Engineer: The site on our target, a ladderlectin-like protein from Percomorphaceae, mixes exposed aromatic and aliphatic side chains with acidic ones. How does a nanobody cover the greasy parts while accommodating the charges?

Target: MIGASKAQEIVCPEGWTRFQGRCYYYNTEALTWPEADANCAGLEASLVSIHSPQEYTFLFQQVPVNGISATWLGGFYLEGEWMWLDGSWFYQGFFAEPSPYNTNPCLSVFSSDGWINYNCNQYFPSFCVKAALSHTGQTE

Starting nanobody: EVQLQASGGGLVQAGGSLRLSCAASRSVGRIFLMGWYRQAPGKQRELVASILLGRPTKYPDSVKGRFAISRDNAENTVYLQMNSLKPEDTAVYYCNTKDVFGDEFWGQGTQVTVSS

Co-folded model of the target and the binder:
């Protein structure tokens, strides 16, 4: 059977940036971590969970270089464990300058060198992520 | 504010099984940690199982291998499958939630009674 199908175009909404089959949104509005989580959910997305060094590098390149503000990610500490919101494995060894986890249970990025944890009531920009859709509306 | 509704308790013979369920709802925000605790008469309430988003996190040795926690994230409903029940599992079973701020919310208990 001969069927040539074109590679499906991966489409992101206006204002979102594509990387490796996912769409990313940098929200400049400063929100607490729970507010940022709810904001991403309202966009049918999640706070970012990072699965590779390449994804980390890509995301950090999207952060405005001002040296003043962290950016919320989808990592959190609860009941003795760090976890990503998507349930994937969390690697604690990538912390740049960790603070006490129980009082700083929410994950951010500030430096290219790794994670920084903060109190969840701080107000920061955030990253949202969702799967990119094909032109057919199917997720694979 | 989290509302919790637990069900599924009852009387069962030793060696039998029960499945508890607890539906949780929150007006704003995500529900992170859900757990089951139990309290027998004259004893302190103890953790039985916990699950963080969808990953089981803790089982004490007294129930490990016999009890399994699971969660339907779409409905924020947590289940406790209790197999190979023993008379010492007799207790009131409570479900709870805990958020990233450390705030806990508790449901009403459901009685589990295991007869010999």
């Amino acid at each position: 059977m001969i069927g040539a199908s074109k590679a499906q175009e991966i489409v992101c909404p206006e204002g979102w940036t594509r990387f490796q089959g996912r769409c990313y949104y940098y929200n400049t509005e400063a929100l607490t971590w729970p507010e940022a989580d709810a904001n991403c959910a309202g966009l049918e997305a999640s706070l970012v969970s990072i699965h590779s060094p390449q994804e980390y590098t890509f995301l950090f390149q999207q952060v405005p270089v001002n040296g003043i503000s962290a950016t919320w990610l989808g990592g959190f500490y609860l009941e003795g464990e760090w976890m990503w919101l998507d349930g994937s494995w969390f690697y604690q060894g990538f912390f740049a300058e960790p603070s006490p986890y129980n009082t700083n249970p929410c994950l951010s990025v500030f430096s290219s060198d790794g994670w920084i944890n903060y109190n969840c009531n701080q107000y920061f920009p955030s990253f949202c992520v969702k799967a990119a859709l094909s032109h057919t509306g199917q997720t694979e | 504010e989290v509302q919790l509704q637990a069900s599924g308790g009852g009387l069962v013979q030793a060696g039998g099984s029960l499945r508890l369920s607890c539906a949780a709802s929150r007006s704003v925000g995500r529900i992170f940690l859900m757990g089951w605790y139990r309290q027998a008469p004259g004893k302190q309430r103890e953790l039985v199982a916990s699950i963080l988003l969808g990953r089981p996190t803790k089982y004490p040795d007294s129930v490990k291998g016999r009890f399994a926690i699971s969660r339907d994230n779409a409905e924020n409903t947590v289940y406790l499958q209790m197999n190979s029940l023993k008379p010492e599992d007799t207790a009131v079973y409570y479900c709870n939630t805990k958020d990233v701020f450390g705030d806990e919310f508790w449901g009403q208990g459901t009685q589990v009674t295991v007869s010999s």

Analyst: All structures and outcomes here are computed, so experiments might disagree. Numbering is sequential along each chain, not by an antibody scheme. Initially, the binder's F32, L33, L52, L53, V100 and F101 cover a patch including the target's W33, F76, L78 and L85. Binder R30 and K98 form salt bridges with target D37 and E79.

Engineer: Would ordering R30E, L52I and L53I together give me a better binder?

Analyst: No, a far worse one is predicted, with no reliable pose. In CDR1, glutamate replaces the partner of target D37 and may repel it. In CDR2, both leucines on target F76 become beta-branched. The effects can't be separated.

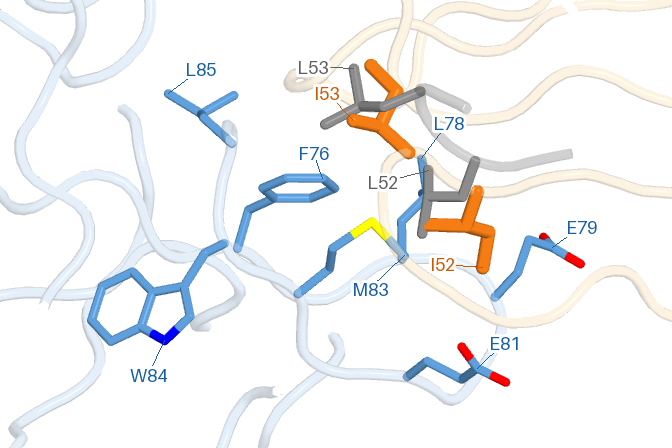
L52I and L53I near target F76, M83 and L85, with old side chains gray, new ones orange and target residues blue. These views use one predicted model apiece and draw its polar contacts as dashes; some don't hold up in repeat predictions, and the text doesn't count them.

Engineer: Do F32L, L53T and R55Y improve binding?

Analyst: No, predicted binding is much worse, and placement is uncertain. CDR1's F32 and CDR2's L53 both lie against target F76 and L85, so shrinking them together may uncover too much. R55's hydrogen bond to the target's G87 backbone is also at stake.

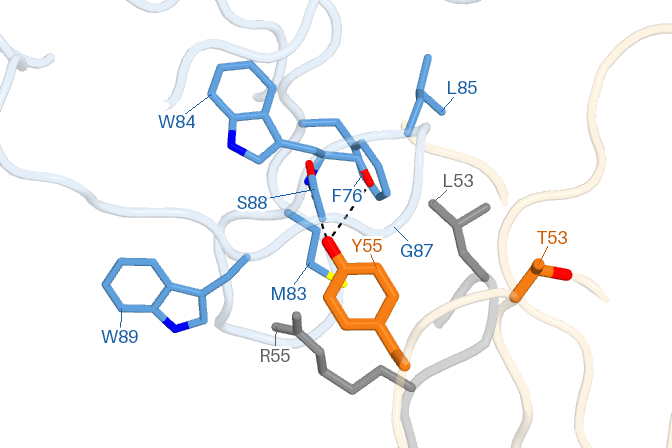
R55Y and L53T near target F76, L85 and G87.

Engineer: Does a variant with F32L, D99N and V100I retain, exceed or fall short of the starting binding?

Analyst: It exceeds it in the predictions, becoming the best design so far. L32 keeps target F76 and trades W33 and L85 for L78. In CDR3, I100 keeps target W33 and trades F76 and C120 for P34 and D37. Position 99 loses its glancing contact with L78. Nonpolar repacking may help, but no single mutation can claim the gain.

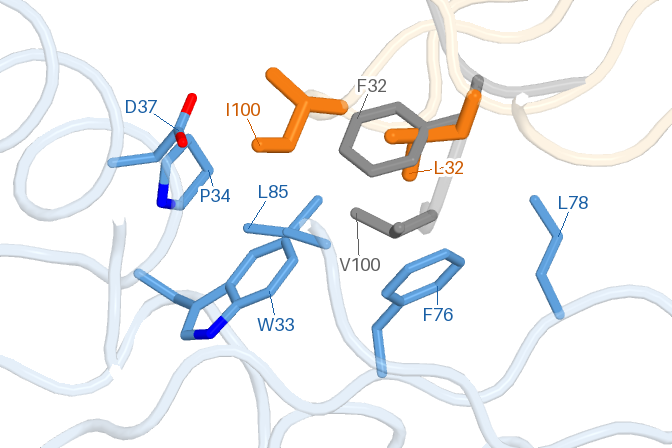
V100I and F32L among target W33, P34, F76 and L78.

Engineer: Building on that, is G29F, P56T and I100V tighter or looser?

Analyst: Much looser, as modelled, with no dependable pose. Valine trims the side chain lying on target W33 and P34. Neither CDR1's G29 nor CDR2's P56 holds a steady contact beforehand, so loop shape could be involved.

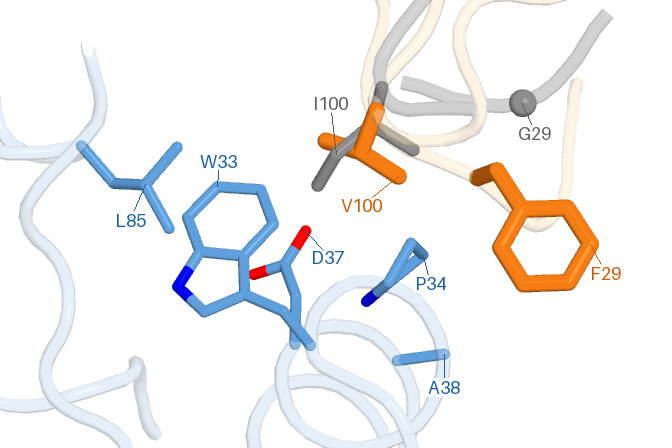
I100V and G29F near target W33, P34 and D37.

Engineer: Do R30P, L53Y and F101V compromise recognition?

Analyst: Yes, predicted recognition suffers. P30 touches target W33 and D37 but cannot keep the salt bridge. Y53 gains a hydrogen bond to the target's L85 backbone while leaving F76. CDR3's F101 rests on target P34, whereas valine only grazes C120. The losses apparently outweigh the new bond.

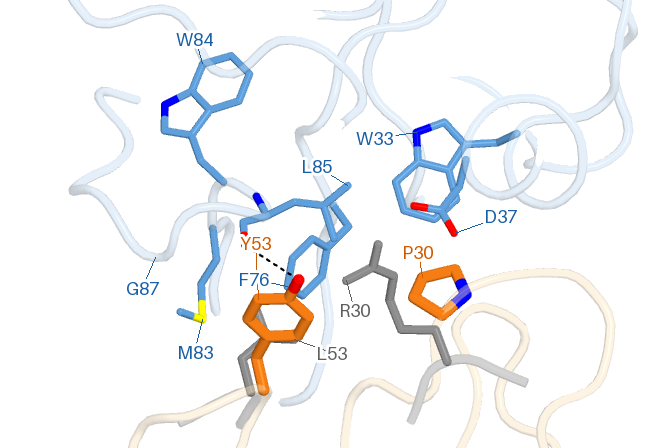
L53Y and R30P near target D37, F76 and L85.

Engineer: Does L33D retain less affinity than the best design so far?

Analyst: Yes, far less is predicted, and no pose is trustworthy. This CDR1 leucine sits against target L78 and E79. Aspartate probably sacrifices nonpolar contact while putting like charges together.

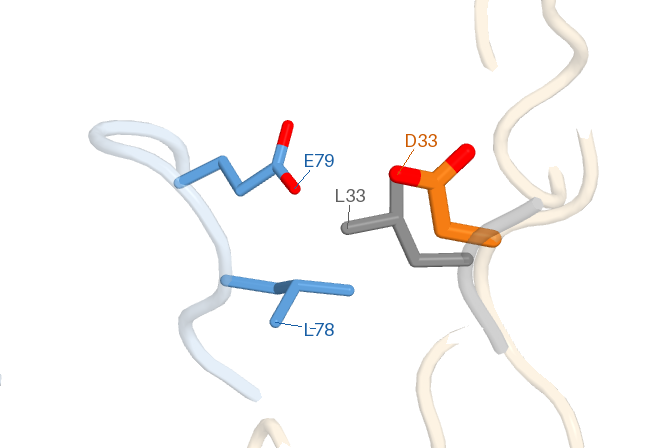
L33D beside target L78 and E79.

Engineer: Would L33N, R55Y and I100V give me a better binder?

Analyst: No, a worse one is expected. N33 only brushes target L78 and E79, and binder K58 loses its salt bridge to E79. Y55 preserves arginine's contact with target M83 and bond to G87 but loses W89, while V100 lets go of D37. Thinner coverage is a plausible cause.

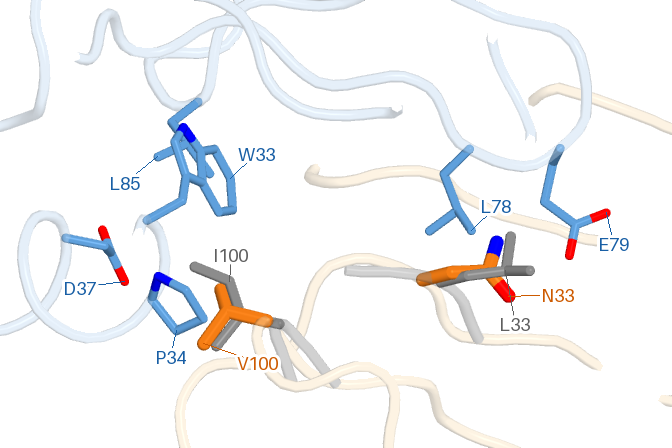
I100V and L33N near target W33, P34, L78 and E79.

Engineer: Does I100L improve binding?

Analyst: No, it's predicted to be roughly neutral, so isoleucine stays. Leucine keeps target W33 and exchanges P34 and D37 for F76, L78, P105 and C120. This broad nonpolar surface seems to accept either shape, and touching more residues needn't help.

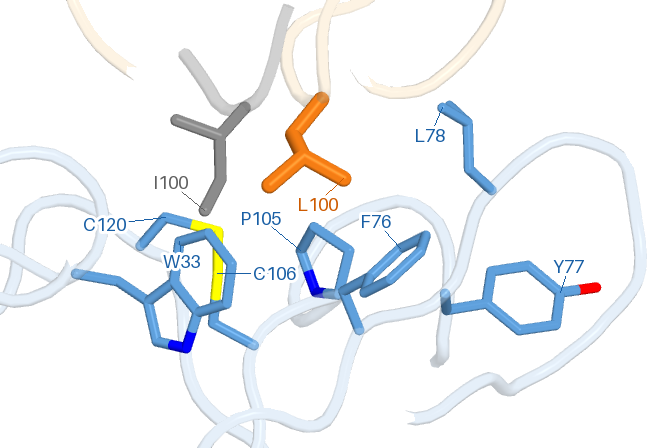
I100L among target W33, F76, P105 and C120.

Engineer: How do L32Y, L33M and R55N compare with the best design so far?

Analyst: Their computed binding falls far short, without a settled pose. Tyrosine could crowd target F76 and L78, methionine adds flexibility beside E79, and asparagine may not reach G87. The culprit is unresolved.

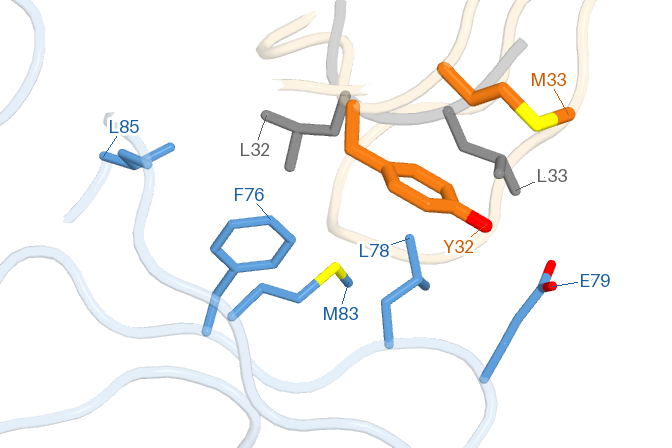
L32Y and L33M near target F76, L78 and E79.

Engineer: Is L52S, I100T and F101G tighter or looser?

Analyst: Far looser by prediction, with no convincing placement. L52 covers target F76, L78 and M83, while the CDR3 pair covers W33 and P34. Small or polar replacements probably strip away too much hydrophobic surface at once.

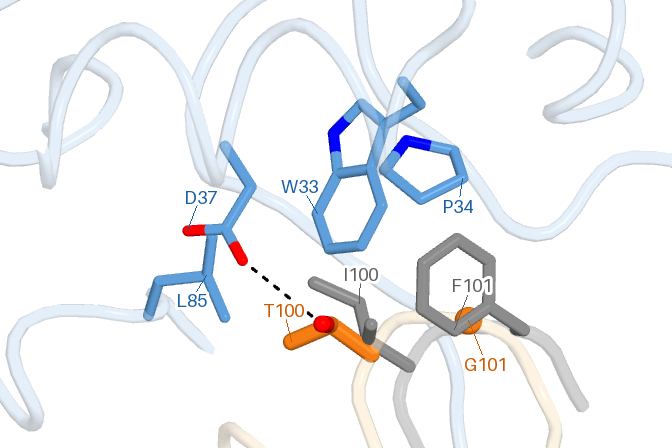
I100T and F101G near target W33 and P34.

Engineer: Do L53W, R55F and T57I compromise recognition?

Analyst: Yes, severely in the predictions, and the pose is undetermined. Within CDR2, tryptophan may not fit against target F76 and L85, and phenylalanine's side chain cannot hydrogen-bond to G87. T57 has no steady contact to lose.

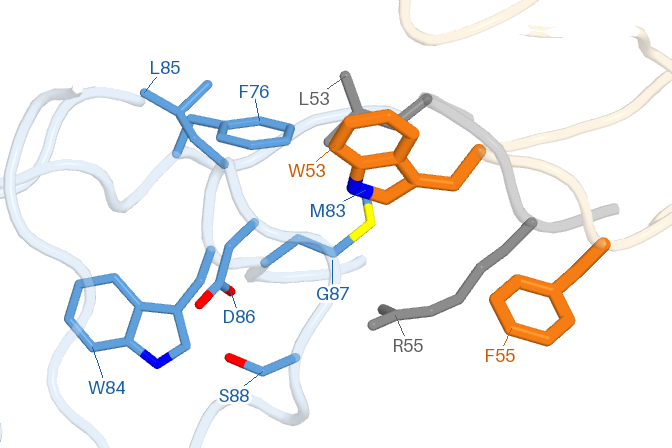
L53W and R55F near target F76, L85 and G87.

Engineer: Does a variant with L33H, L52T and G102R retain less affinity?

Analyst: No, it's predicted to hold more, so all three carry forward. H33 still touches target L78 and E79, and T52 keeps F76 and M83 but releases L78. In CDR3, where glycine makes no lasting contact, R102 lies on target P105 and hydrogen-bonds to the Y77 backbone. Binder R30 gains a bond to L85's backbone, though K58 loses its bridge to E79. Arginine's reach may help, but it isn't tested alone.

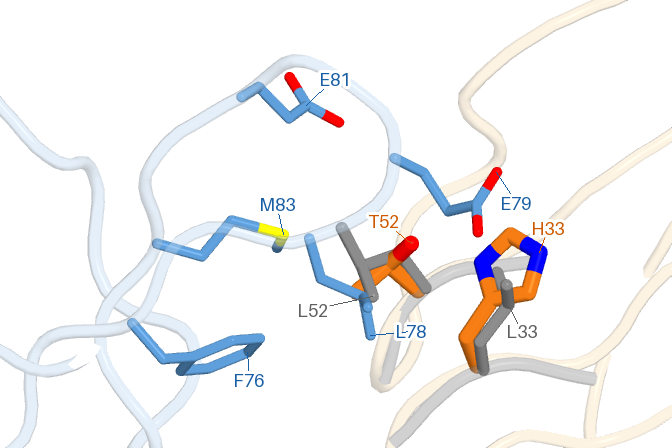
L52T and L33H near target F76, L78, E79 and M83.

Engineer: Would adding G29I give me a better binder?

Analyst: Yes, a better one is predicted, making it the best design so far. Isoleucine gives this previously idle CDR1 position a contact with target P34. Binder I100 moves from P34 and D37 to F76 and P105, L53 gains M83, and R30 loses its bond to L85. Covering P34 may free I100 to settle on the central patch.

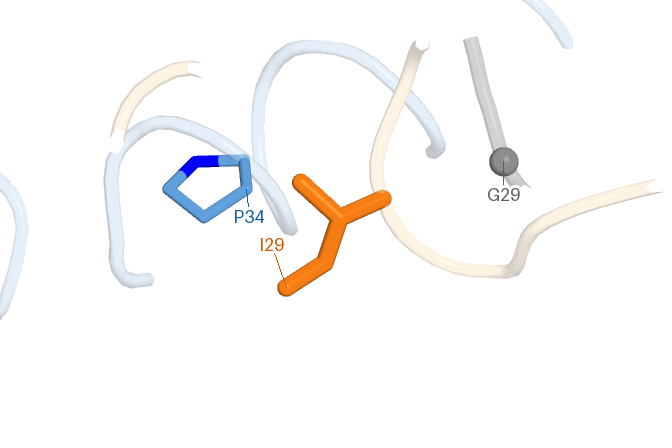
G29I beside target P34.

Engineer: Does G54N improve binding?

Analyst: No, modelled binding is far worse. Neither residue touches the target steadily, so contacts don't explain it. CDR2 may need glycine's backbone freedom here.

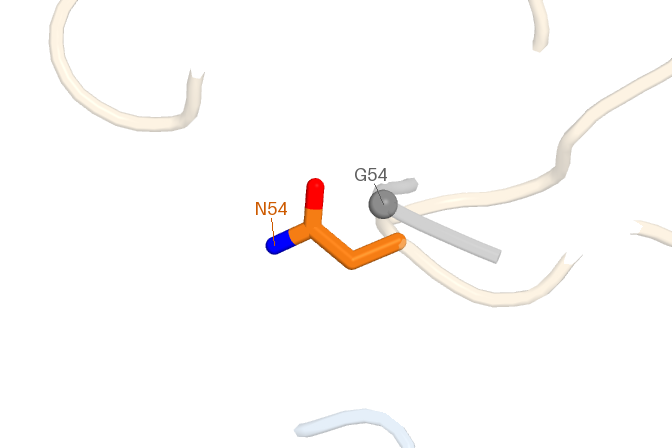
G54N, with no target residue close enough to draw.

Engineer: Does T57V retain, exceed or fall short of the best design so far?

Analyst: It falls far short in the predictions, with no credible pose. This CDR2 threonine merely skims target E81, which explains little. Valine is similar in size, so the hydroxyl may matter, perhaps for loop structure.

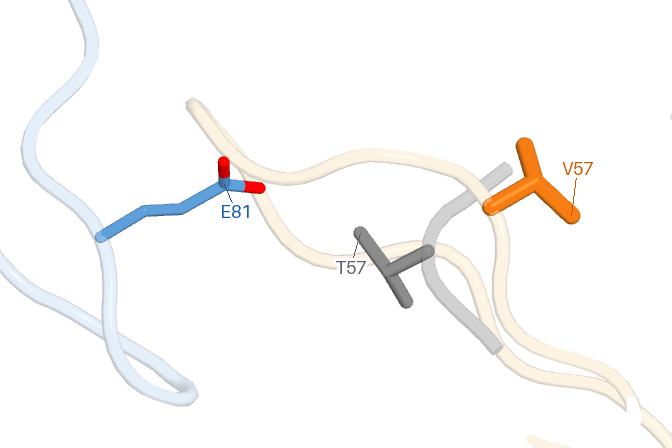
T57V near target E81.

Engineer: Which design comes out best overall?

Analyst: The one from round 13, carrying G29I, F32L, L33H, L52T, D99N, V100I and G102R. It is predicted to bind far better than the start, with a confidently modelled interface.

Its sequence: EVQLQASGGGLVQAGGSLRLSCAASRSVIRILHMGWYRQAPGKQRELVASITLGRPTKYPDSVKGRFAISRDNAENTVYLQMNSLKPEDTAVYYCNTKNIFRDEFWGQGTQVTVSS

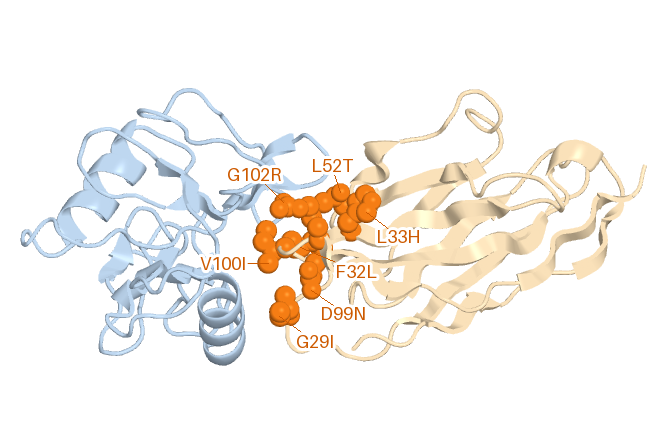
The whole final complex, with the target pale blue, the binder pale orange and changed side chains as orange spheres.

Engineer: What does this target want from a binder?

Analyst: The predictions favor nonpolar coverage with polar anchors around it. Binder L32, T52, L53 and I100 surround target F76, with isoleucine or leucine at 100 also covering W33. I29 and F101 cover target P34. R30 and K98 supply positive charge for target D37 and E79, with H33 also against E79. R55 and R102 reach the target backbone, at G87 and N102 in the final model.

They disfavor aspartate at binder position 33 and, less conclusively, shrinking several hydrophobic contacts together or loading CDR2 with aromatics. They also favor keeping G54 and T57, although these scarcely touch the target.